# Mutating a nanobody against a Salmonella metallopeptidase domain

An aspartate stands out at this site on the M10 family metallopeptidase C-terminal domain-containing protein of Salmonella enterica: it forms a salt bridge with the starting nanobody, while the residues on either side offer backbone hydrogen bonds. All structures and binding effects described here are computed, not measured.

Target sequence: PENPDTLMDFVSGTDKINVSVAMKNANVGALAFVSEMTGKAGETVLTYDEQSGKGNVAIDLTGDGKADLLIRTYGRVTAEDIVASKN

Starting nanobody: DVQLQASGGGSVQAGGSLRLSCVASQNLDSFEDIGWYRQVPGSQRERVALIEGLILIYAGSVEGRFTISRDNAKNSIYLQMNNLKPEDSAVYYCRARSRGVYWGQGTQVTVSS

Folding the sequences together gives this model.
């Protein structure tokens, strides 16, 4: 990931992050929430730094084992905050 | 200076639909983000829907009912609001961010029960 997006005013449990357009553009049909990437497209790692209060969403859209989409937030992001379906 | 012109507000019954439009004075790709906020009297403006690159952000209360979209050829974004509820009544503002933050004029949406 080279240009991470930052959601400066994201509120977990209130706001939804819709990544369906990015998934469609990358021809990815579903996300899999995992603790580490294994080279499968759709793998998504959610991390949170307790000290800074900042979260990360890392999605491997191409299946190369590296995050192709990186989103940084203020606050923890849970899988329920992410919408991965067509709108 | 960035100019944003919002339109499409009005009065509808609960369950109805409205479509808001916002025309920007410059190419939409020049913005870090662009979207819609709303405000009821006595409250702060709250984010309703936002486009940031390929990421769409919705308030949870509107997800599944509202759809934000863009038309780059017309420098425009839209908010399709379906299944409207009285709690959606507010003044809706178009907002864009680049080096600074720019607001359009508000457009009133009123939903009757």
């Amino acid at each position: 990931p080279e240009n991470p997006d930052t959601l400066m005013d994201f509120v977990s449990g209130t706001d939804k992050i819709n990544v369906s357009v990015a998934m469609k553009n990358a021809n990815v049909g579903a996300l899999a929430f995992v603790s580490e990437m294994t080279g499968k497209a759709g793998e998504t790692v959610l991390t949170y730094d307790e000290q800074s209060g900042k979260g990360n969403v890392a999605i491997d859209l191409t299946g190369d084992g590296k995050a192709d989409l990186l989103i940084r937030t203020y606050g923890r992001v849970t899988a329920e905050d992410i919408v991965a379906s067509k709108n | 200076d960035v100019q944003l012109q919002a339109s499409g507000g009005g009065s509808v019954q609960a369950g109805g639909s409205l479509r808001l439009s916002c025309v920007a004075s410059q190419n939409l790709d020049s913005f870090e983000d662009i979207g819609w906020y709303r405000q009821v009297p006595g409250s702060q403006r709250e984010r309703v829907a936002l486009i940031e690159g390929l990421i769409l952000i919705y308030a949870g209360s509107v997800e599944g009912r509202f759809t934000i979209s863009r038309d780059n050829a017309k420098n425009s974004i839209y908010l399709q609001m379906n299944n409207l509820k009285p709690e959606d009544s507010a003044v809706y503002y178009c907002r864009a961010r680049s080096r600074g933050v720019y607001w359009g004029q508000g457009t009133q949406v009123t939903v009757s029960s």

Numbering is sequential along each chain, rather than following an antibody scheme. The aspartate is target Asp15, and its partner is binder Arg47. Binder Gly60, Tyr58 and Leu56 pair with the backbone of target Thr14, Lys16 and Asn18, laying CDR2 and the adjoining framework along a strand. Mutations are always in the binder, and the residues they contact belong to the target. Each mutant is built on and compared with the reference, the best design so far.

## I55M

Ile55, in CDR2, packs against target Leu69 and Ile71. This mutant is predicted to bind far more weakly than the reference. No reliable complex emerges, so the cause is uncertain, but a long, flexible methionine may fit poorly where a β-branched residue sat.

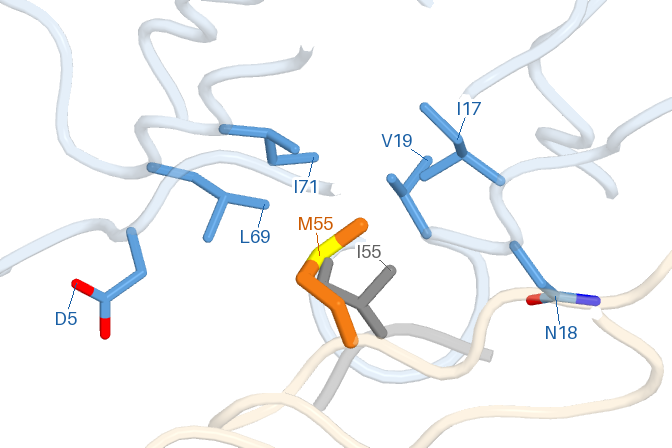
I55M near target Ile17, Leu69 and Ile71, with the old side chain gray, the new one orange and target residues blue. Each close-up shows one of several predicted models, with close polar atoms joined by dashes; the text follows the consensus of the predictions, so the two can differ.

## I55V + L56F + I57V

Beside Ile55, Leu56 bonds to the Asn18 backbone and Ile57 rests on Leu7 and Ile17. Together these mutations strengthen predicted binding, and the mutant becomes the reference. Val55 retains Leu69 and Ile71, Phe56 adds Val21 to the backbone bond, and Val57 lies on Met8. All remain hydrophobic, and none can be credited separately.

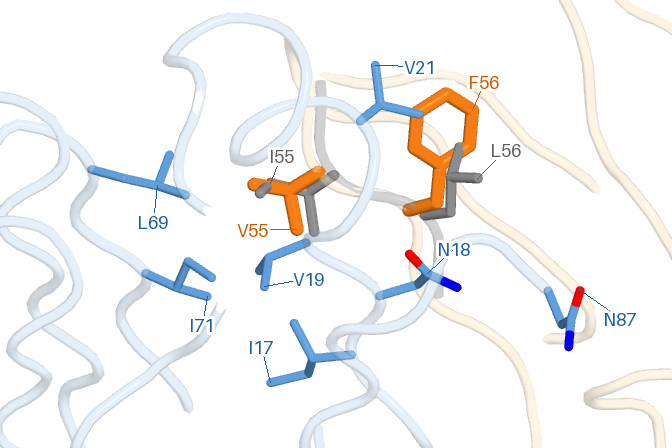
I55V and L56F with target Asn18, Val21, Leu69 and Ile71.

## E52R + V57Y + Y58Q

In CDR2, Glu52 grazes Thr6 and Met8, Val57 contacts Met8, and Tyr58 lies on Asn18 while bonding to the Lys16 backbone. The variant should bind about as well as the reference, which stays. Arg52 remains peripheral and Gln58 keeps the backbone bond. Tyr57 packs on Met8, Phe10 and Asp15 and hydrogen-bonds to the last, but Arg47 loses its salt bridge there. Gains and losses may cancel.

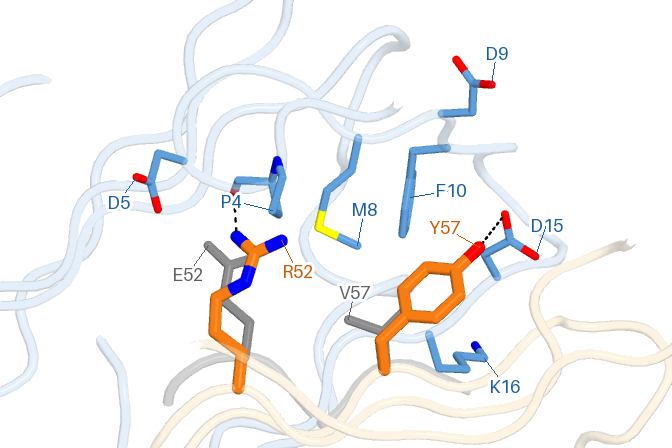
V57Y and E52R with target Asp5, Met8, Phe10 and Asp15.

## Y58S

Serine removes the ring that lies on Asn18. Predicted affinity stands roughly level with that of the reference, so Tyr58 is kept. Ser58 still bonds to Lys16, suggesting that this position contributes mainly through its backbone.

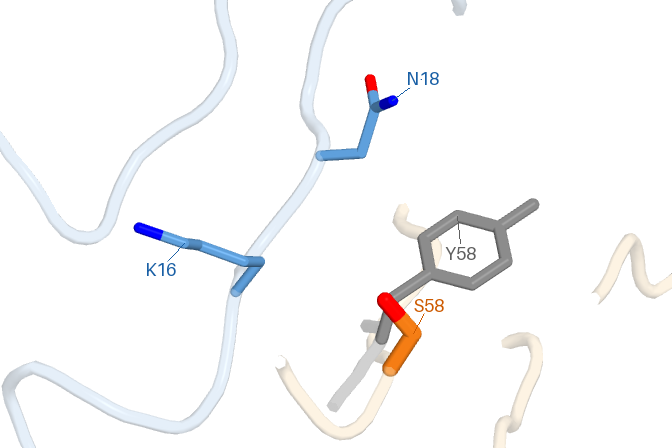
Y58S beside target Lys16 and Asn18.

## L54Y + V55L + S98L

Leu54, in CDR2, touches Ala22 and Asn25, Val55 covers Leu69 and Ile71, and Ser98 in CDR3 has no stable partner. With these mutations, the binder is expected to hold the target far more loosely. It cannot be placed with confidence. Leu55 lacks β-branching, as methionine did, although either companion mutation could be responsible.

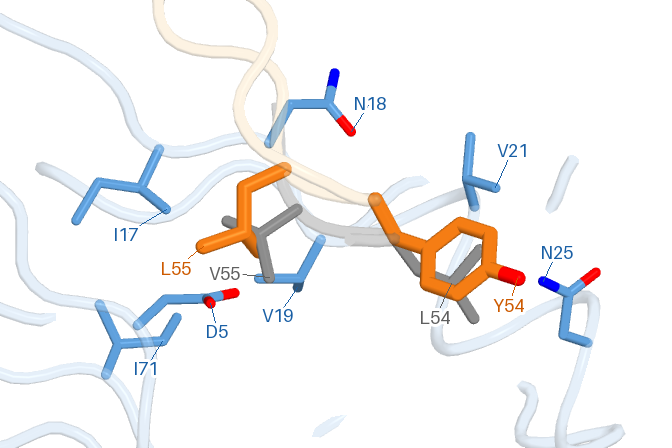
V55L and L54Y with target Ile17, Val21, Asn25 and Ile71.

## V57Q

Glutamine replaces the valine resting on Met8. The resulting sequence is modelled as binding far more loosely, and no dependable arrangement is found. A flexible polar amide probably suits this partly hydrophobic surface poorly.

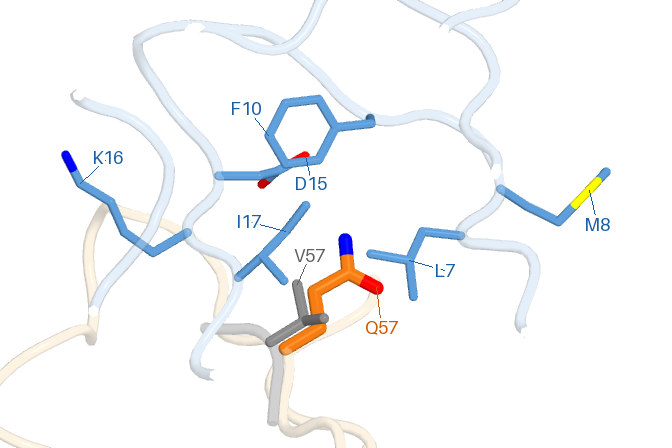
V57Q with target Leu7, Met8, Phe10 and Ile17.

## F56W

Phe56 bonds to the Asn18 backbone and leans on Val21. The tryptophan mutant is predicted to bind far more weakly than the reference. There is no trustworthy complex to inspect, but the larger ring may obstruct strand pairing.

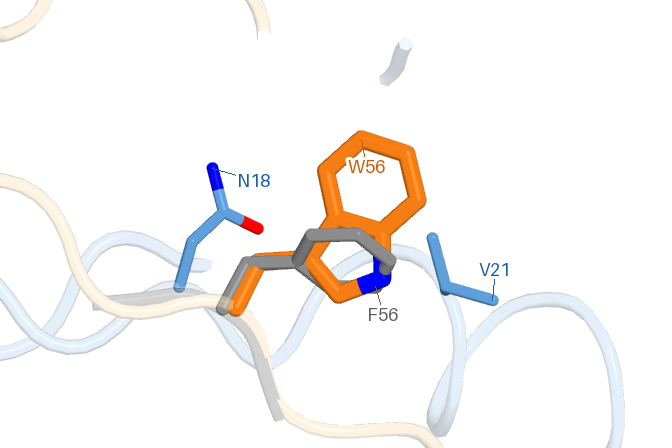
F56W beside target Asn18 and Val21.

## E52H + L54R + F56L

Glu52 only brushes Thr6 and Met8, Leu54 meets Ala22 and Asn25, and Phe56 contacts Asn18 and Val21. The combination strengthens predicted binding and becomes the reference. His52 packs on Thr6 and Leu7, while Arg54 bonds to the Asp68 backbone and lies on Leu69. Leu56 preserves strand pairing, and Val55 gains Ile17 and Val19. Removing an acid near target Asp5 and adding a long hydrogen-bond donor may both help.

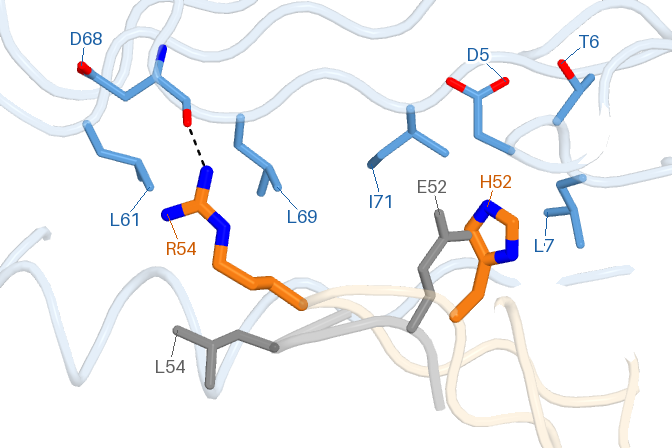
L54R and E52H with target Thr6, Leu7, Asp68 and Leu69.

## E32Y + V57Q + R97F

Glu32 in CDR1 and Arg97 in CDR3 both touch Pro4, and Arg97 also bonds to the backbone of Pro4 and Thr6. Val57 now rests on Leu7. This variant should bind far less tightly than the reference. Neither new aromatic finds a steady partner, and Gln57 only skims its surroundings. Glutamine is a plausible cause, given its earlier effect alone, though the lost Arg97 bonds may also matter.

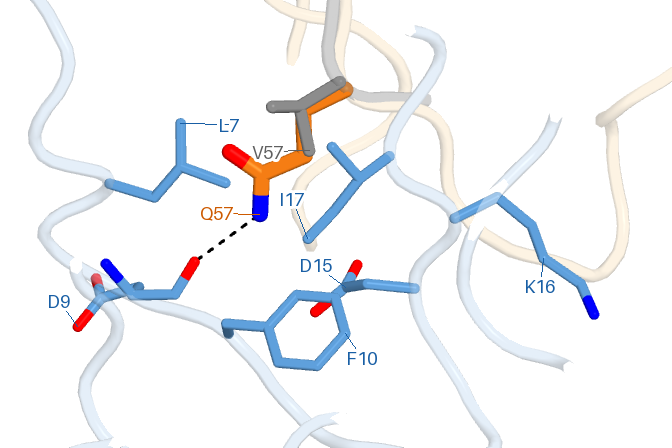
V57Q with target Leu7, Asp9, Phe10 and Asp15.

## E32Y

Here only the glutamate against Pro4 changes. Predicted affinity stands above that of the reference, and Tyr32 is carried forward. It too packs on Pro4. The gain could reflect a ring meeting proline or the removal of negative charge near an acidic loop.

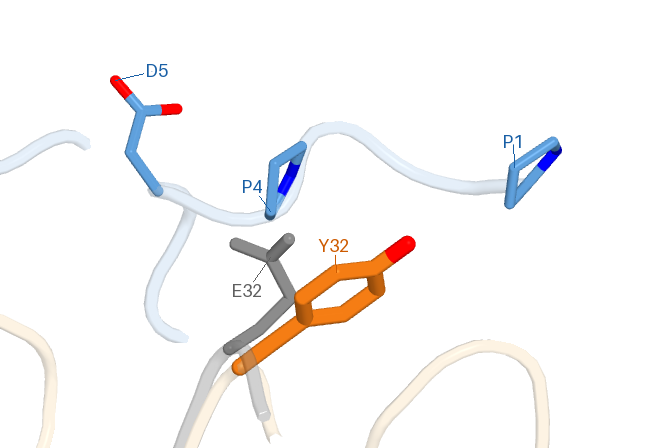
E32Y with target Pro1, Pro4 and Asp5.

## L56F

Leu56 holds the backbone bond to Asn18. With phenylalanine restored, the binder is expected to bind about as before, so leucine stays. Phe56 regains Val21, a contact that apparently adds little.

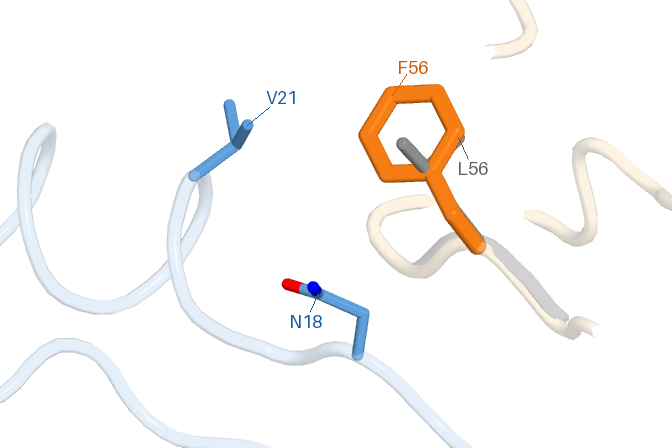
L56F beside target Asn18 and Val21.

## H52V

His52 bonds to the Asp5 backbone and packs along Asp5, Thr6 and Leu7. The valine sequence is modelled as binding more loosely. Val52 still touches Asp5 and Leu7, but the hydrogen bond disappears, as does that between Arg47 and the Asp9 backbone. Hydrophobic contact alone seems insufficient to replace histidine.

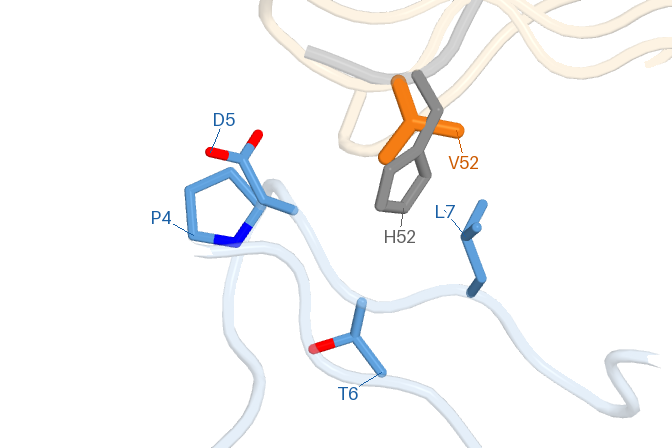
H52V with target Asp5, Thr6 and Leu7.

## L50I + V55F + L56Q

Leu50, in CDR2, grazes Leu7, Val55 contacts Ile17, Val19, Leu69 and Ile71, and Leu56 pairs with Asn18. This mutant is predicted to bind more weakly than the reference. Ile50 and Gln56 reproduce the old contacts, whereas Phe55 exchanges Val19 and Leu69 for Leu7. A poorly fitting ring is a likely, though not isolated, cause.

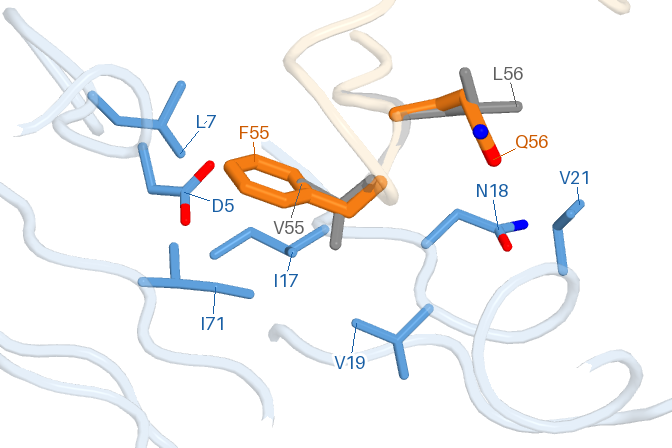
V55F and L56Q with target Leu7, Ile17, Asn18 and Ile71.

## H52W + V55Y + V57N

These mutations replace the histidine bonded to Asp5, the valine on the Leu69 and Ile71 patch, and the valine on Leu7. They greatly weaken predicted binding, leaving no credible complex. Added bulk at 52 and 55 or the amide at 57 could each contribute.

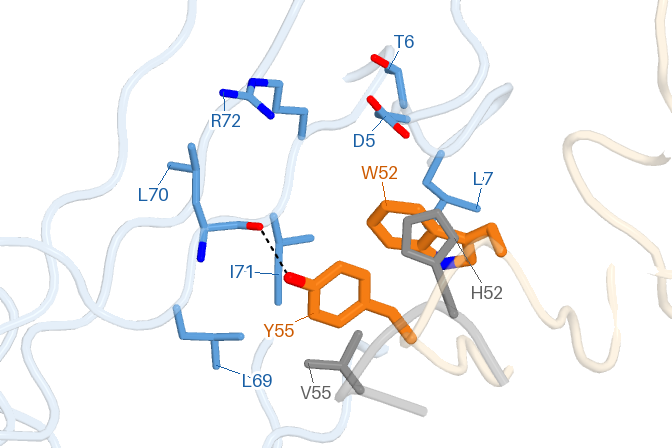
H52W and V55Y with target Asp5, Leu7, Leu69 and Ile71.

## R97K

In the current reference, Arg97 only brushes Asn3, Pro4 and Thr6. The lysine variant should bind about equally well, and arginine is retained. Lys97 grazes Pro4, consistent with a peripheral position that accepts either basic residue.

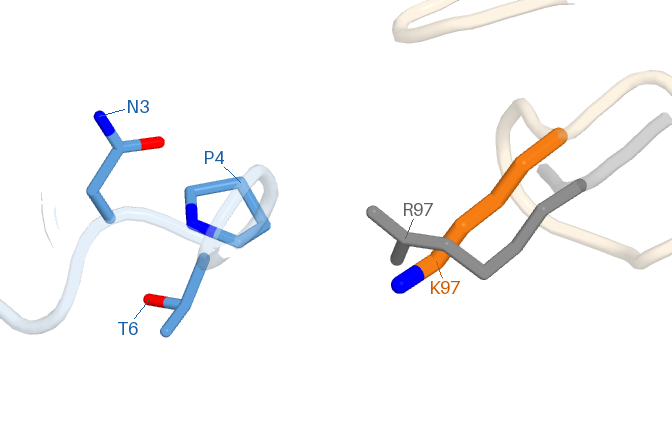
R97K near target Asn3, Pro4 and Thr6.

## R54L + L56F + V57T

Arg54 engages Asp68 and Leu69, Leu56 pairs with Asn18, and Val57 touches Leu7. Predicted affinity after these mutations stands far below that of the reference. Leu54 returns to Ala22 and Asn25, Thr57 merely skims Lys16, and Val55 loses Ile17 and Val19. Since L56F alone is neutral, the mutations at 54 and 57 are the likelier causes.

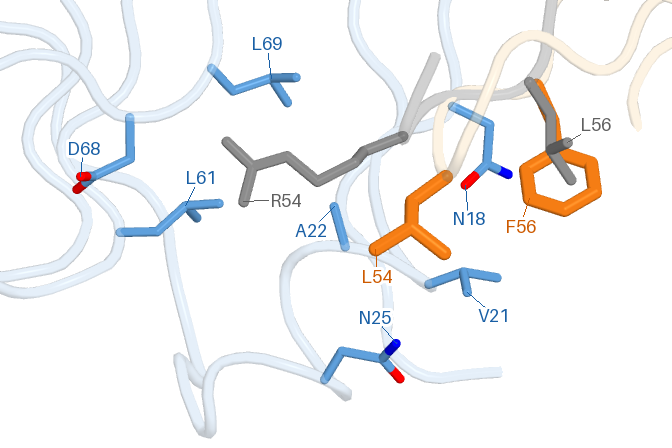
R54L and L56F with target Val21, Ala22, Asp68 and Leu69.

## L50W

Leu50 has only a glancing contact with Leu7. With tryptophan in its place, the binder is expected to bind far more loosely. Trp50 nevertheless packs on Asp9 and Phe10, and binder Tyr37 gains a bond to Asp9, while Arg47 loses one to the Met8 backbone. The contacts do not readily explain so large a loss.

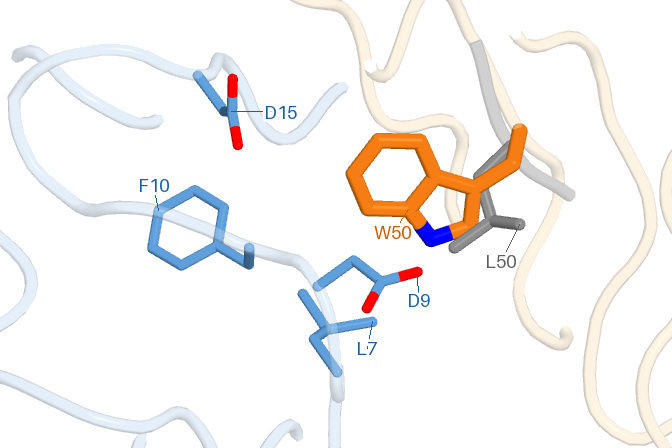
L50W with target Leu7, Asp9 and Phe10.

## Y32S

Serine replaces the ring lying on Pro4. This sequence is modelled as binding with much the same tightness, and Tyr32 stays. Ser32 hardly reaches the proline, suggesting that the earlier gain owed more to removing glutamate than to adding a ring.

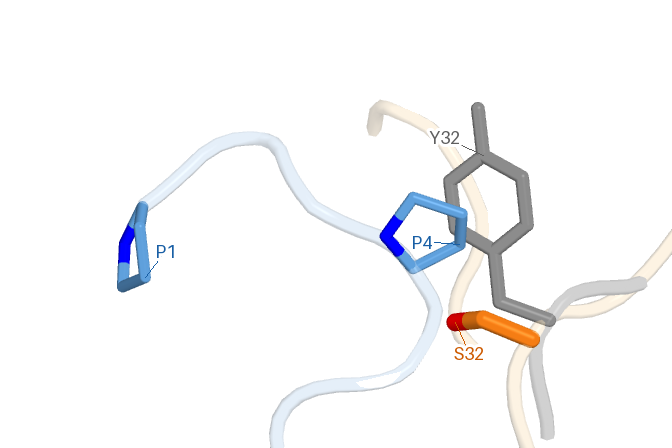
Y32S near target Pro1 and Pro4.

## A59F

Ala59, at the end of CDR2, lightly touches Thr14 and Asp15. This mutant is predicted to bind more strongly and becomes the reference. Phe59 packs on Asp15, Gly60 shifts its backbone bond from Thr14 to Asp15, and binder Ser61 takes over Thr14. The added packing and rearranged bonds apparently outweigh the loss of the Arg47 salt bridge with Asp15.

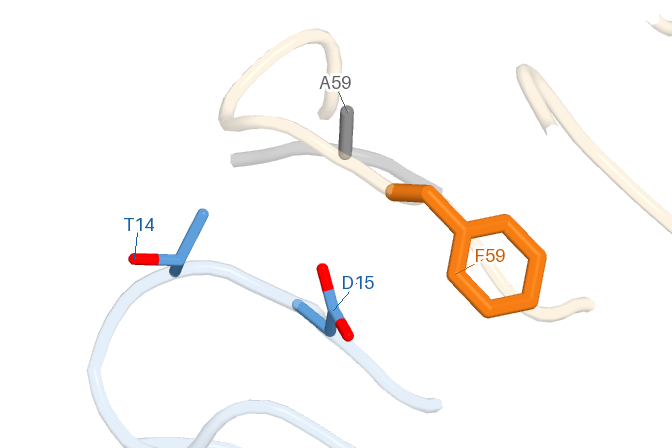
A59F beside target Thr14 and Asp15.

## The final design

The best design overall carries E32Y + E52H + L54R + I55V + I57V + A59F. It has a confidently modelled interface and is predicted to bind far better than the starting nanobody.

Final sequence: DVQLQASGGGSVQAGGSLRLSCVASQNLDSFYDIGWYRQVPGSQRERVALIHGRVLVYFGSVEGRFTISRDNAKNSIYLQMNNLKPEDSAVYYCRARSRGVYWGQGTQVTVSS

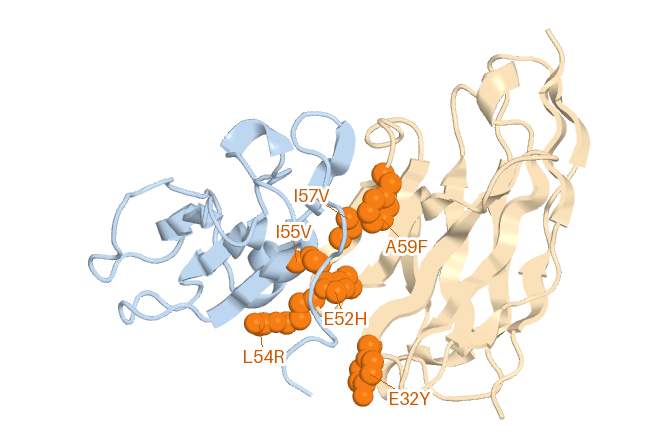
The whole final complex, with the target pale blue, the binder pale orange and side chains that differ from the start as orange spheres.

## What the target asks of a binder

The predictions favor a binder that follows the target strand from Thr14 to Asn18, with backbone bonds from binder positions 56, 58, 60 and 61. Position 58 tolerates a small side chain, and 56 accepts leucine or phenylalanine but not tryptophan. Phenylalanine is preferred to alanine at 59, over target Asp15.

The hydrophobic patch of target Ile17, Val19, Leu69 and Ile71 appears to want a compact, β-branched residue at binder position 55. Methionine fares badly there, as does every combination containing leucine or an aromatic. Position 57, by target Leu7, suits valine and tolerates tyrosine in one combination, whereas glutamine and the mutants containing asparagine or threonine all lose substantial predicted affinity.

Around this core, the models favor hydrogen-bond donors facing the target backbone: binder His52 at Asp5, Arg54 at Asp68, and the unchanged Arg47 at Met8 and Asp9. Either arginine or lysine serves at 97. Glutamate at 32 and tryptophan at 50 are best avoided, the latter showing that extra contacts need not improve predicted binding.